# Editing a nanobody against a DUF3060 protein

The target is a DUF3060 domain-containing protein from Mycolicibacterium.

Target sequence: MAAAGVIALPLALTVGMPGAAAKNGDTHVTGQGIEQTLDCNNSTLFVNGTDIHVNALGTCWAVTVQGSSNVVVADNVINDITVYGYDQTVFYKNGDPLLVDRGRELQMTNQIARVPA

Starting nanobody, numbered sequentially along the chain: DVQLQESGGGLVQAGGSLRLSCAASGSISRFYIMGWWRQAPGKEREFVARILFDGRTRLADSVKGRFTISIDSAENTLALQMNRLKPEDTAVYYCFAMSSSTYWGQGTQVTVSS

This is the structural model for those sequences.
């Protein structure tokens, strides 16, 4: 006598998507010795170069900084702040992003810090 | 609103020194970045130096060893000490500051004669 235990396995589906903000493409600032004020407009901000200074207004989905001696001041960052290279600084006023400093394992000096609005 | 005013420019012989100052309306401790840019006629604006509100400084390679950037807390001013000036340093020098917005001064002329 075979007892077939039918267990309706719950679908291993995620419950409805969290209310994640929609990413709005990418914003790039690339070069040397640039000062720029921009509206992030929910994009990912990529800064690549040397001595770039960005005042990133509004909301950035994420901020990624590569190179050396760049400074980003961001109003609000949602997902992550990721820094590669040396002597990089990202100040952010609001948000709870994941902070990733890829120079830390190499004992490079970078700083990601929340600052007063 | 923020107003920035540069002073200290002028004519100086090569090898000489000048000290630029930038006064801000209100406390300069409110800025995340303050600094100096310069523009010679017919050229793009060029980064010179900046200081962060935590005190870290950076100077462009073309001026390292000759220029120093600092905050004068007693006078509530940003300063740029320029030593061993060269004719190539001739430009209008602009103070900038970054807080909720980015602010620029009107500029001060520095002319270095050979």
């Amino acid at each position: 006598m075979a007892a077939a235990g039918v267990i309706a396995l719950p679908l291993a589906l995620t419950v409805g998507m969290p209310g994640a903000a929609a990413k709005n493409g990418d914003t790039h600032v690339t070069g040397q010795g640039i000062e720029q004020t921009l509206d992030c407009n929910n994009s990912t901000l990529f800064v690549n170069g040397t001595d770039i200074h960005v005042n990133a207004l509004g909301t950035c989905w994420a901020v990624t900084v590569q190179g050396s001696s760049n400074v980003v001041v961001a109003d609000n960052v949602i997902n992550d702040i990721t820094v590669y290279g040396y002597d990089q600084t990202v100040f952010y006023k609001n948000g709870d992003p994941l902070l990733v400093d890829r120079g830390r394992e190499l004992q490079m000096t970078n700083q990601i810090a929340r600052v007063p609005a | 609103d923020v107003q920035l005013q540069e002073s200290g420019g002028g004519l100086v012989q090569a090898g000489g020194s000048l000290r630029l100052s930038c006064a801000a309306s209100g406390s300069i401790s409110r800025f995340y970045i303050m600094g100096w840019w310069r523009q010679a006629p017919g050229k793009e604006r060029e980064f010179v130096a900046r200081i962060l509100f935590d005190g870290r400084t950076r100077l462009a390679d073309s001026v390292k060893g000759r220029f120093t950037i600092s905050i004068d807390s007693a006078e509530n001013t940003l300063a740029l000490q320029m030593n061993r000036l060269k004719p190539e340093d001739t430009a209008v020098y602009y103070c900038f500051a970054m807080s909720s917005s980015t602010y620029w001064g009107q500029g001060t002329q520095v002319t270095v004669s050979s």

All structures and binding outcomes here are computed predictions, not measurements.

## CDR3 and CDR2

Q: What does p.Ser99Ala, in the nanobody's CDR3, do?

A: It is predicted to be beneficial, and the mutant becomes the current lead. Ser99 only grazes the target's Asn55 and Lys93, whereas Ala99 hydrogen-bonds to both through its backbone. The binder's Ser101 also gains a backbone bond to Asn55, although its Thr102 loses a bond to target Glu35. A methyl group cannot hydrogen-bond, so the benefit probably comes from how the loop settles.

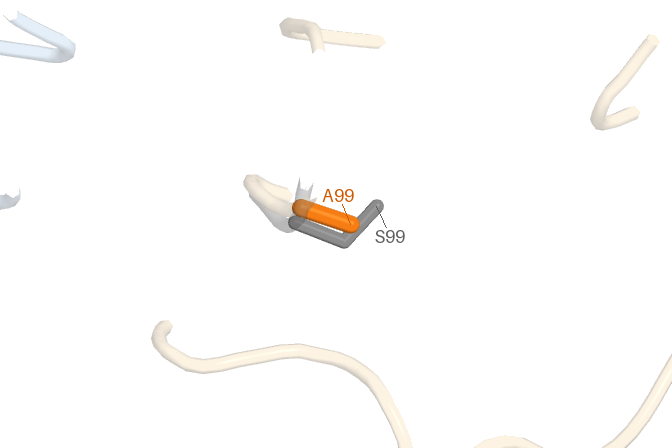
The edit p.Ser99Ala, with the old side chain gray and the new one orange; target residues, blue in these close-ups, are too distant to appear here. Throughout, dashed lines are the polar contacts of just the one model drawn; some don't hold up in repeat predictions, and the text doesn't count them.

Q: How does p.Arg50Asp + p.Phe53Ile + p.Arg56Leu, all in CDR2, compare with the current lead?

A: This mutant is a far poorer predicted binder, with no reliable placement on the target. In the lead, Arg50 rests against target His53, Phe53 covers Phe91 and Val115, and Arg56 hydrogen-bonds to Thr89 and Gln111. Leucine cannot make those bonds, and aspartate reverses a charge, but the edits' separate effects are unknown.

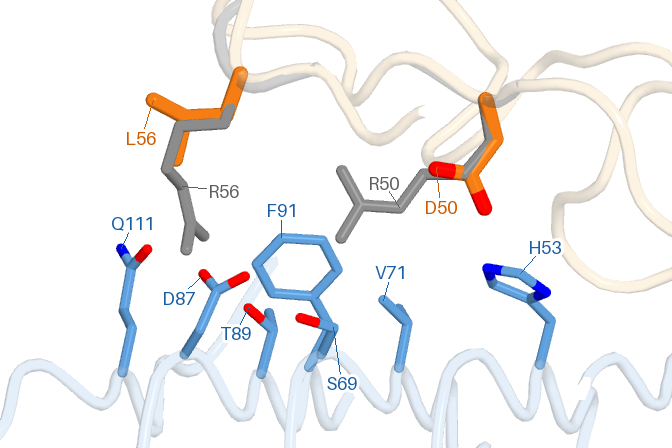
The edits p.Arg50Asp and p.Arg56Leu, overlaid on the lead's pose near target His53, Thr89 and Gln111.

Q: What about p.Arg50Thr + p.Ala99Trp + p.Thr102Lys, spanning CDR2 and CDR3?

A: The set is predicted to be strongly deleterious, and the pose becomes uncertain. Thr102's hydrogen bonds to target Thr37 and Asn55 may be hard for a long lysine to reproduce. Tryptophan could also disturb the backbone bonds at 99, and threonine may fall short of target His53.

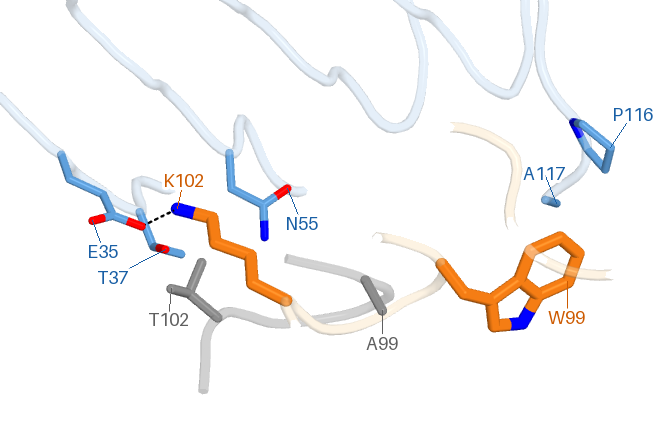
The edits p.Ala99Trp and p.Thr102Lys, with target Glu35, Thr37 and Asn55.

## Around the target's Val71, Val73 and Phe91

Q: How does CDR2 respond to p.Leu52Tyr + p.Asp54Gly?

A: The result is a much poorer predicted binder that cannot be placed with confidence. Leu52 normally nestles against target Val71 and Thr89, while Asp54 only skims Phe91 and Gln111. Tyrosine may be too large for that spot, or glycine may loosen the loop.

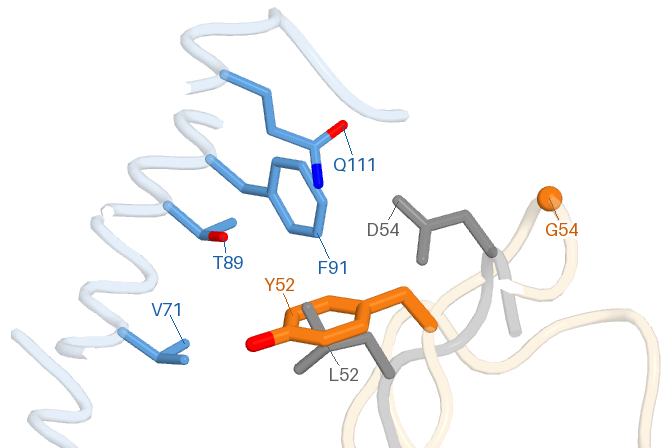
The edits p.Leu52Tyr and p.Asp54Gly, with target Val71, Thr89, Phe91 and Gln111.

Q: What follows from p.Tyr32Ser + p.Phe53Glu + p.Ser100Gly, one edit in each CDR?

A: Together they are predicted to be highly deleterious, leaving no dependable pose. The lead's Tyr32 lies against target Val73, Lys93 and Val115 and hydrogen-bonds to the backbone of Pro116. Serine removes that ring, and glutamate brings a charge toward the target's nonpolar Phe91 and Val115. Either could matter more than the edit at Ser100, which hardly reaches the target.

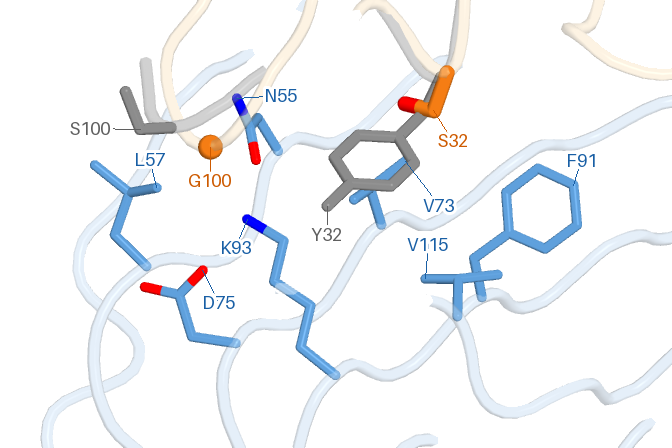
The edits p.Tyr32Ser and p.Ser100Gly, overlaid on the lead's pose near target Leu57, Val73, Lys93 and Val115.

Q: How does p.Arg58Asn + p.Ala99His + p.Thr102Tyr, in CDR2 and CDR3, fare?

A: It is a far poorer predicted binder, and its position on the target is unresolved. Arg58 forms a salt bridge with target Asp51, which neutral asparagine cannot replace. The new rings at 99 and 102 may also crowd the loop where it bonds to target Asn55.

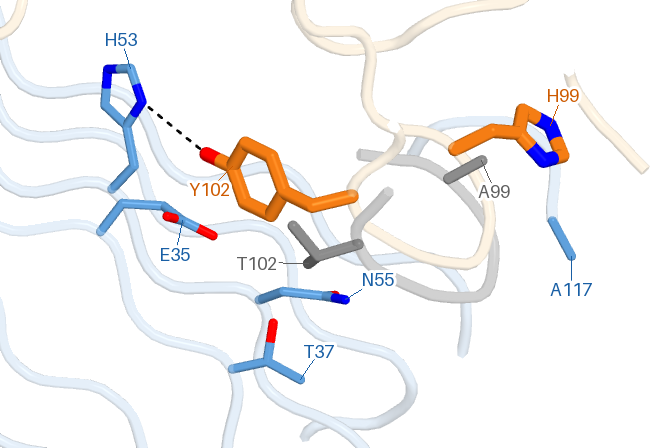
The edits p.Ala99His and p.Thr102Tyr, with target Glu35, Thr37 and Asn55.

Q: What is the effect of p.Tyr32Pro alone, in CDR1?

A: It is predicted to be strongly deleterious, and this single edit is enough to make the pose unreliable. Proline offers neither tyrosine's broad surface for target Val73, Lys93 and Val115 nor its hydroxyl for Pro116. It also restricts the backbone, so both lost contacts and a distorted loop could contribute.

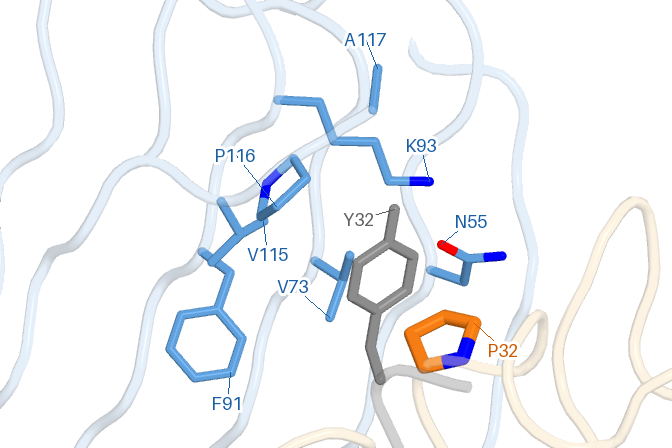
The edit p.Tyr32Pro, with target Val73, Lys93, Val115 and Pro116.

Q: And p.Tyr32Val + p.Phe53Pro + p.Ala99Tyr, across the three CDRs?

A: A far poorer predicted binder results, without a trustworthy pose. Valine is nonpolar but probably too short to reach everything Tyr32 does. Proline may reshape CDR2 beside target Phe91, and tyrosine adds bulk where Ala99's backbone approaches target Asn55 and Lys93.

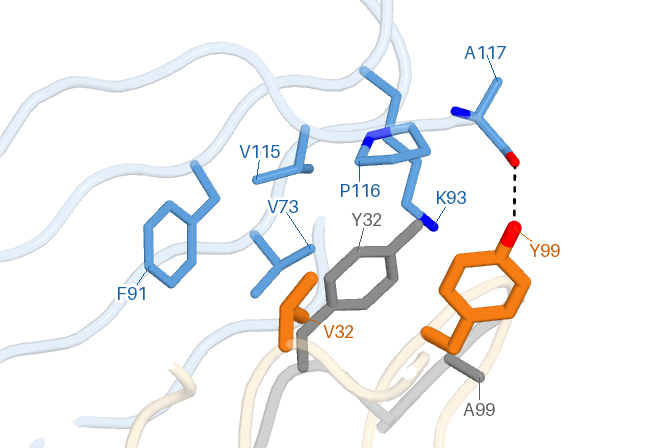
The edits p.Tyr32Val and p.Ala99Tyr, with target Val73, Phe91, Lys93 and Val115.

Q: What happens with p.Tyr32Arg + p.Phe53His + p.Arg58Tyr, in CDR1 and CDR2?

A: The combination is predicted to be very deleterious, and no clear binding arrangement emerges. Arginine at 32 would bring positive charge near target Lys93, and histidine is a more polar partner for target Phe91. Tyrosine at 58 gives up the charge that pairs with target Asp51. Any of these could be responsible.

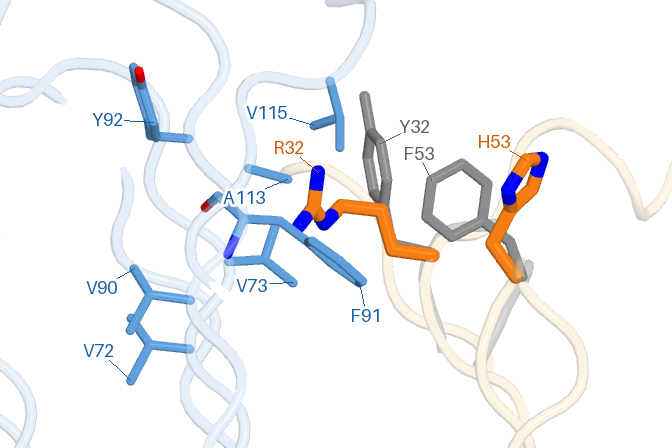
The edits p.Tyr32Arg and p.Phe53His, overlaid on the lead's pose near target Val73, Phe91 and Val115.

Q: How do the adjacent CDR2 edits p.Phe53Lys + p.Asp54Gln turn out?

A: They make a much poorer predicted binder whose pose is in doubt. Since Asp54 has little contact to lose, the likelier cost is replacing Phe53's ring with a charged chain beside target Phe91 and Val115, though this mutant cannot separate the two.

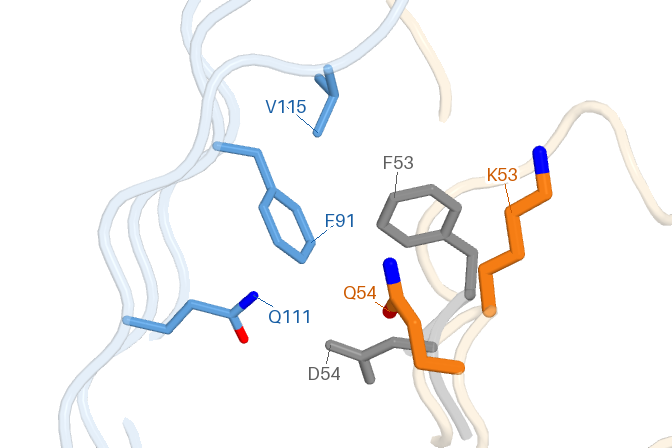
The edits p.Phe53Lys and p.Asp54Gln, overlaid on the lead's pose near target Phe91, Gln111 and Val115.

Q: What does p.Tyr32Phe + p.Asp54Lys + p.Ser100Arg, spread over all three CDRs, do?

A: It is predicted to be strongly deleterious, with no credible pose. Phenylalanine keeps the ring but lacks the hydroxyl for bonding to target Pro116. The other edits add positive charge, which at 100 may be repelled by the target's nearby Lys93.

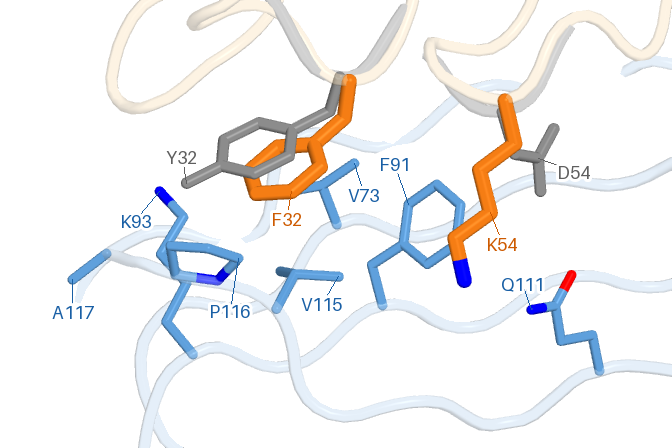
The edits p.Tyr32Phe and p.Asp54Lys, with target Phe91, Lys93, Gln111 and Pro116.

## From the target's Glu35 across to Gln111

Q: How does p.Ile33Val + p.Thr102Ser, in CDR1 and CDR3, compare?

A: This mutant is a better predicted binder and becomes the current lead, keeping Ala99. Each edit removes a methyl group. Val33 only brushes target His53, Val71 and Val73, which Ile33 pressed against. Ser102 keeps the hydrogen bonds to target Thr37 and Asn55 and sits closer against Thr37.

Elsewhere, the binder's framework Trp37 gains a hydrogen bond to the backbone of target Gly33, and its Arg50 gains one to His53. The smaller side chains may let the surfaces settle together, though neither edit can be credited alone.

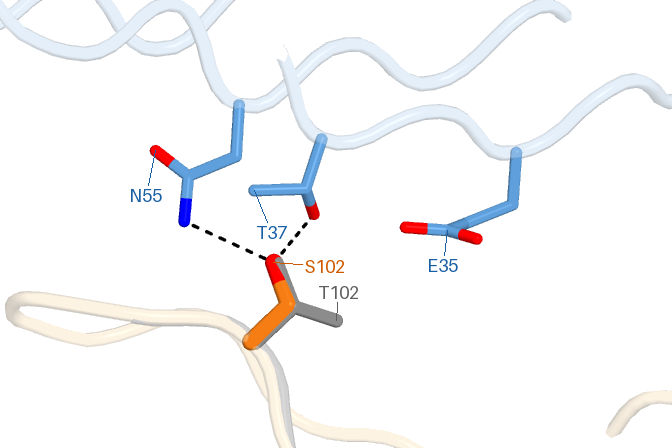
The edit p.Thr102Ser, with target Glu35, Thr37 and Asn55.

Q: What comes of p.Tyr32Phe + p.Arg58Lys + p.Phe96Thr, one edit per CDR?

A: The set is predicted to be highly deleterious, although contacts can still be traced. Phe32 retains the nonpolar contacts but loses the bond to target Pro116. Lys58 preserves the salt bridge to target Asp51, while Thr96 scarcely reaches target Glu35, which Phe96 lay against. The binder's Trp37 also loses its bond to Gly33. These lost bonds and the missing ring at 96 plausibly explain the decline.

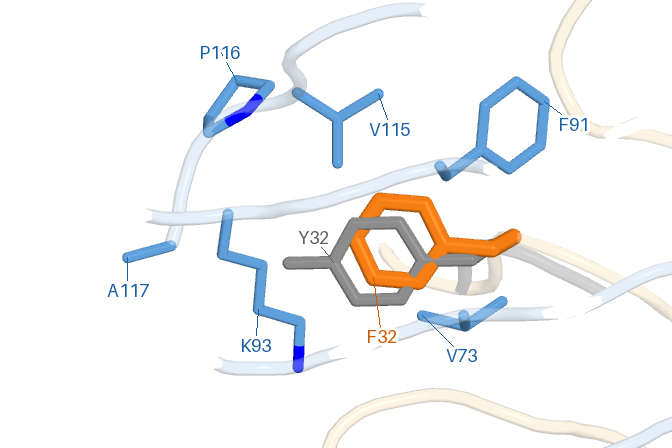
The edit p.Tyr32Phe, with target Val73, Phe91, Lys93, Val115 and Pro116.

Q: What does p.Asp54Asn do by itself in CDR2?

A: It is predicted to be roughly neutral and is not carried forward. Asn54 hydrogen-bonds to target Gln111, which Asp54 only skimmed. Meanwhile, the binder's Arg56 trades its bonds to Thr89 and Gln111 for a salt bridge with target Asp87 and a bond to Thr109's backbone. The gains and losses appear to cancel.

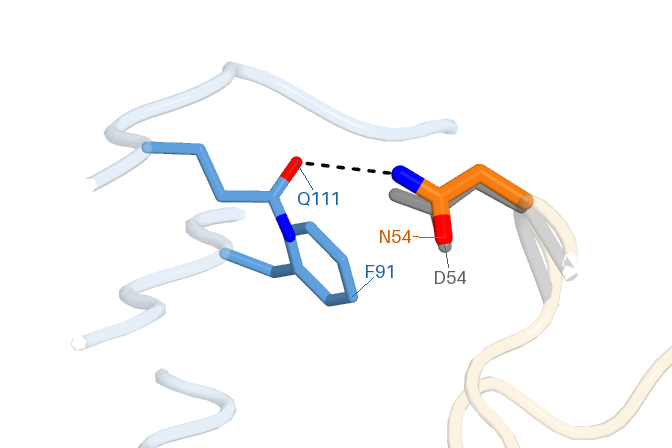
The edit p.Asp54Asn, with target Phe91 and Gln111.

Q: What about p.Phe53Glu + p.Phe96Arg + p.Met98Trp, in CDR2 and CDR3?

A: This is a far poorer predicted binder, and it cannot be positioned reliably. The lead's flexible Met98 fits against target His53, Val54, Asn55 and Val73, where rigid tryptophan may not. Glutamate again faces the nonpolar patch at target Phe91. Arg96 could in principle pair with target Glu35, but nothing here shows that it does.

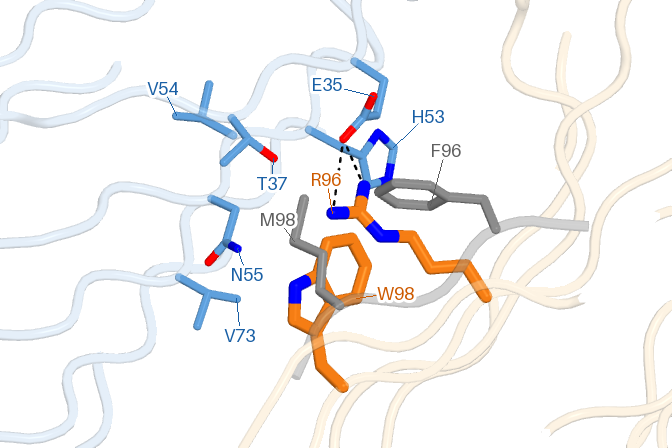
The edits p.Phe96Arg and p.Met98Trp, with target Glu35, His53, Asn55 and Val73.

Q: How does p.Tyr32Gly + p.Leu52Trp + p.Ser100Pro, involving every CDR, fare?

A: It is predicted to be severely deleterious, with the pose left uncertain. Glycine strips away the side chain that reaches target Val115 and Pro116. Tryptophan may overfill Leu52's place against target Val71, Thr89 and Phe91, and proline may bend CDR3.

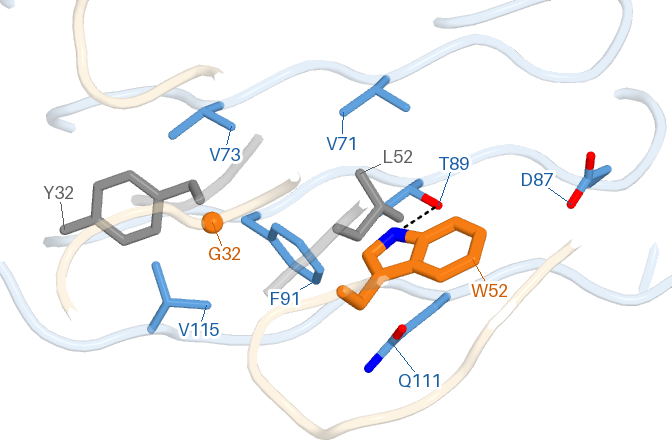
The edits p.Tyr32Gly and p.Leu52Trp, with target Val71, Val73, Thr89, Phe91 and Val115.

## The CDR2 turn and the middle of CDR3

Q: What is the outcome of p.Phe53Ile + p.Asp54Asn + p.Ser100Asp?

A: The mutant is a better predicted binder, and all three edits pass into the current lead. Ile53 keeps contact with target Phe91 but gives up Val115. Asn54 bonds to target Gln111, and the binder's Arg56 again shifts toward Thr109. Asp100 only grazes target Leu57 and Lys93, though its charge may suit the lysine.

Because p.Asp54Asn alone is about neutral, the gain probably needs at least one of the other edits, and the contacts do not show which. Ile53 also appears in the earlier mutant with Asp50 and Leu56, so those edits now look the likelier cause of that predicted loss.

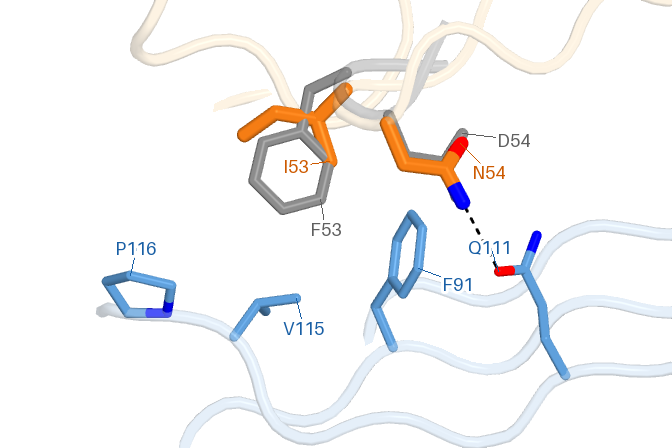
The edits p.Phe53Ile and p.Asp54Asn, with target Phe91, Gln111 and Val115.

Q: How does p.Arg56Lys + p.Met98Ile + p.Ser101Gly compare with this lead?

A: It is a poorer predicted binder. Lys56 reproduces arginine's salt bridge to target Asp87 and its bond to Thr109. Ile98 keeps target Asn55 and Val73 but loses His53 and Val54, and Gly101 no longer makes the backbone bond to Asn55. The contacts therefore point toward the CDR3 edits.

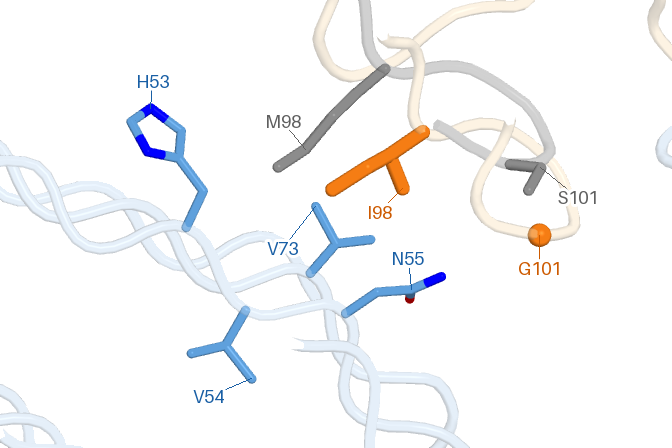
The edits p.Met98Ile and p.Ser101Gly, with target His53, Val54, Asn55 and Val73.

Q: And p.Met98Ile on its own?

A: It is predicted to be deleterious, so Met98 stays. Ile98 again misses target His53 and Val54. The binder's Arg50 loses its bond to His53, and Ser101 loses its bond to Asn55 even without being edited. Short, branched isoleucine seems to lack methionine's reach and to unsettle neighbouring contacts.

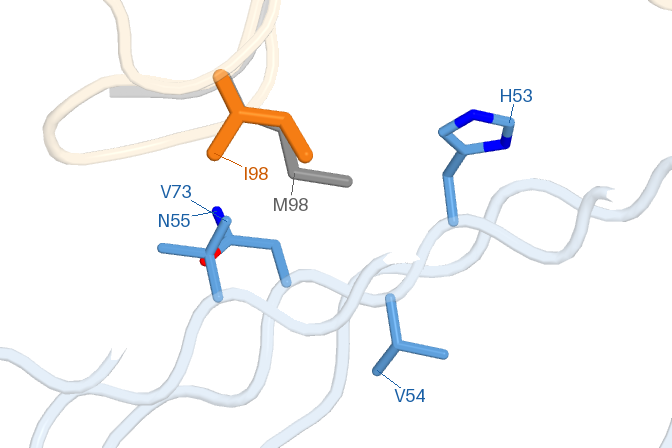
The edit p.Met98Ile, with target His53, Val54, Asn55 and Val73.

## What the target wants from a binder

The best design carries p.Ile33Val + p.Phe53Ile + p.Asp54Asn + p.Ser99Ala + p.Ser100Asp + p.Thr102Ser. It is a far better predicted binder than the start, with a confidently modelled interface.

Final sequence: DVQLQESGGGLVQAGGSLRLSCAASGSISRFYVMGWWRQAPGKEREFVARILINGRTRLADSVKGRFTISIDSAENTLALQMNRLKPEDTAVYYCFAMADSSYWGQGTQVTVSS

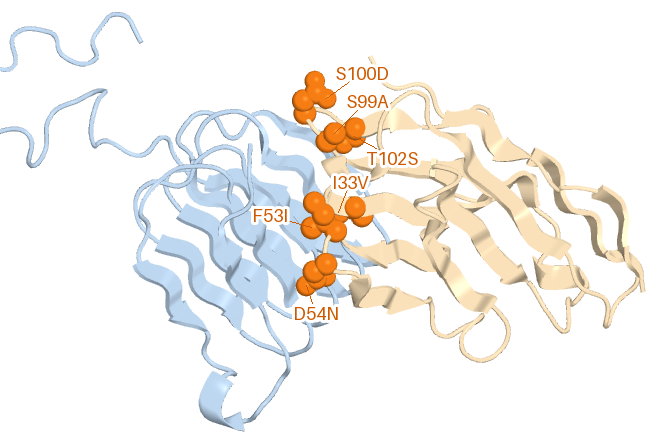
The final complex, with the target pale blue, the binder pale orange and side chains that differ from the start shown as orange spheres.

The predictions favor nonpolar cover for the target's strands: binder Tyr32 over Val73 and Val115, with its hydroxyl available to Pro116, Leu52 against Val71, and Ile53 or Phe53 against Phe91. Flexible Met98 reaches across target His53 to Asn55, while binder Trp37, Phe47, Phe96 and Trp104 cover the region around target Glu35 and His53.

They also favor matched polar partners: positive charges at binder 56 and 58 for target Asp87 and Asp51, Arg50 for His53, and Asn54 for Gln111. Small residues at binder 99, 101 and 102 suit the hydrogen bonding around target Asn55.

The clearest edits to avoid are proline at binder 32 and isoleucine at 98, each predicted to be deleterious alone. On weaker evidence from combined edits, the predictions also disfavor other replacements of Tyr32, charge at 53, and bulky rings at 52, 98, 99 or 102.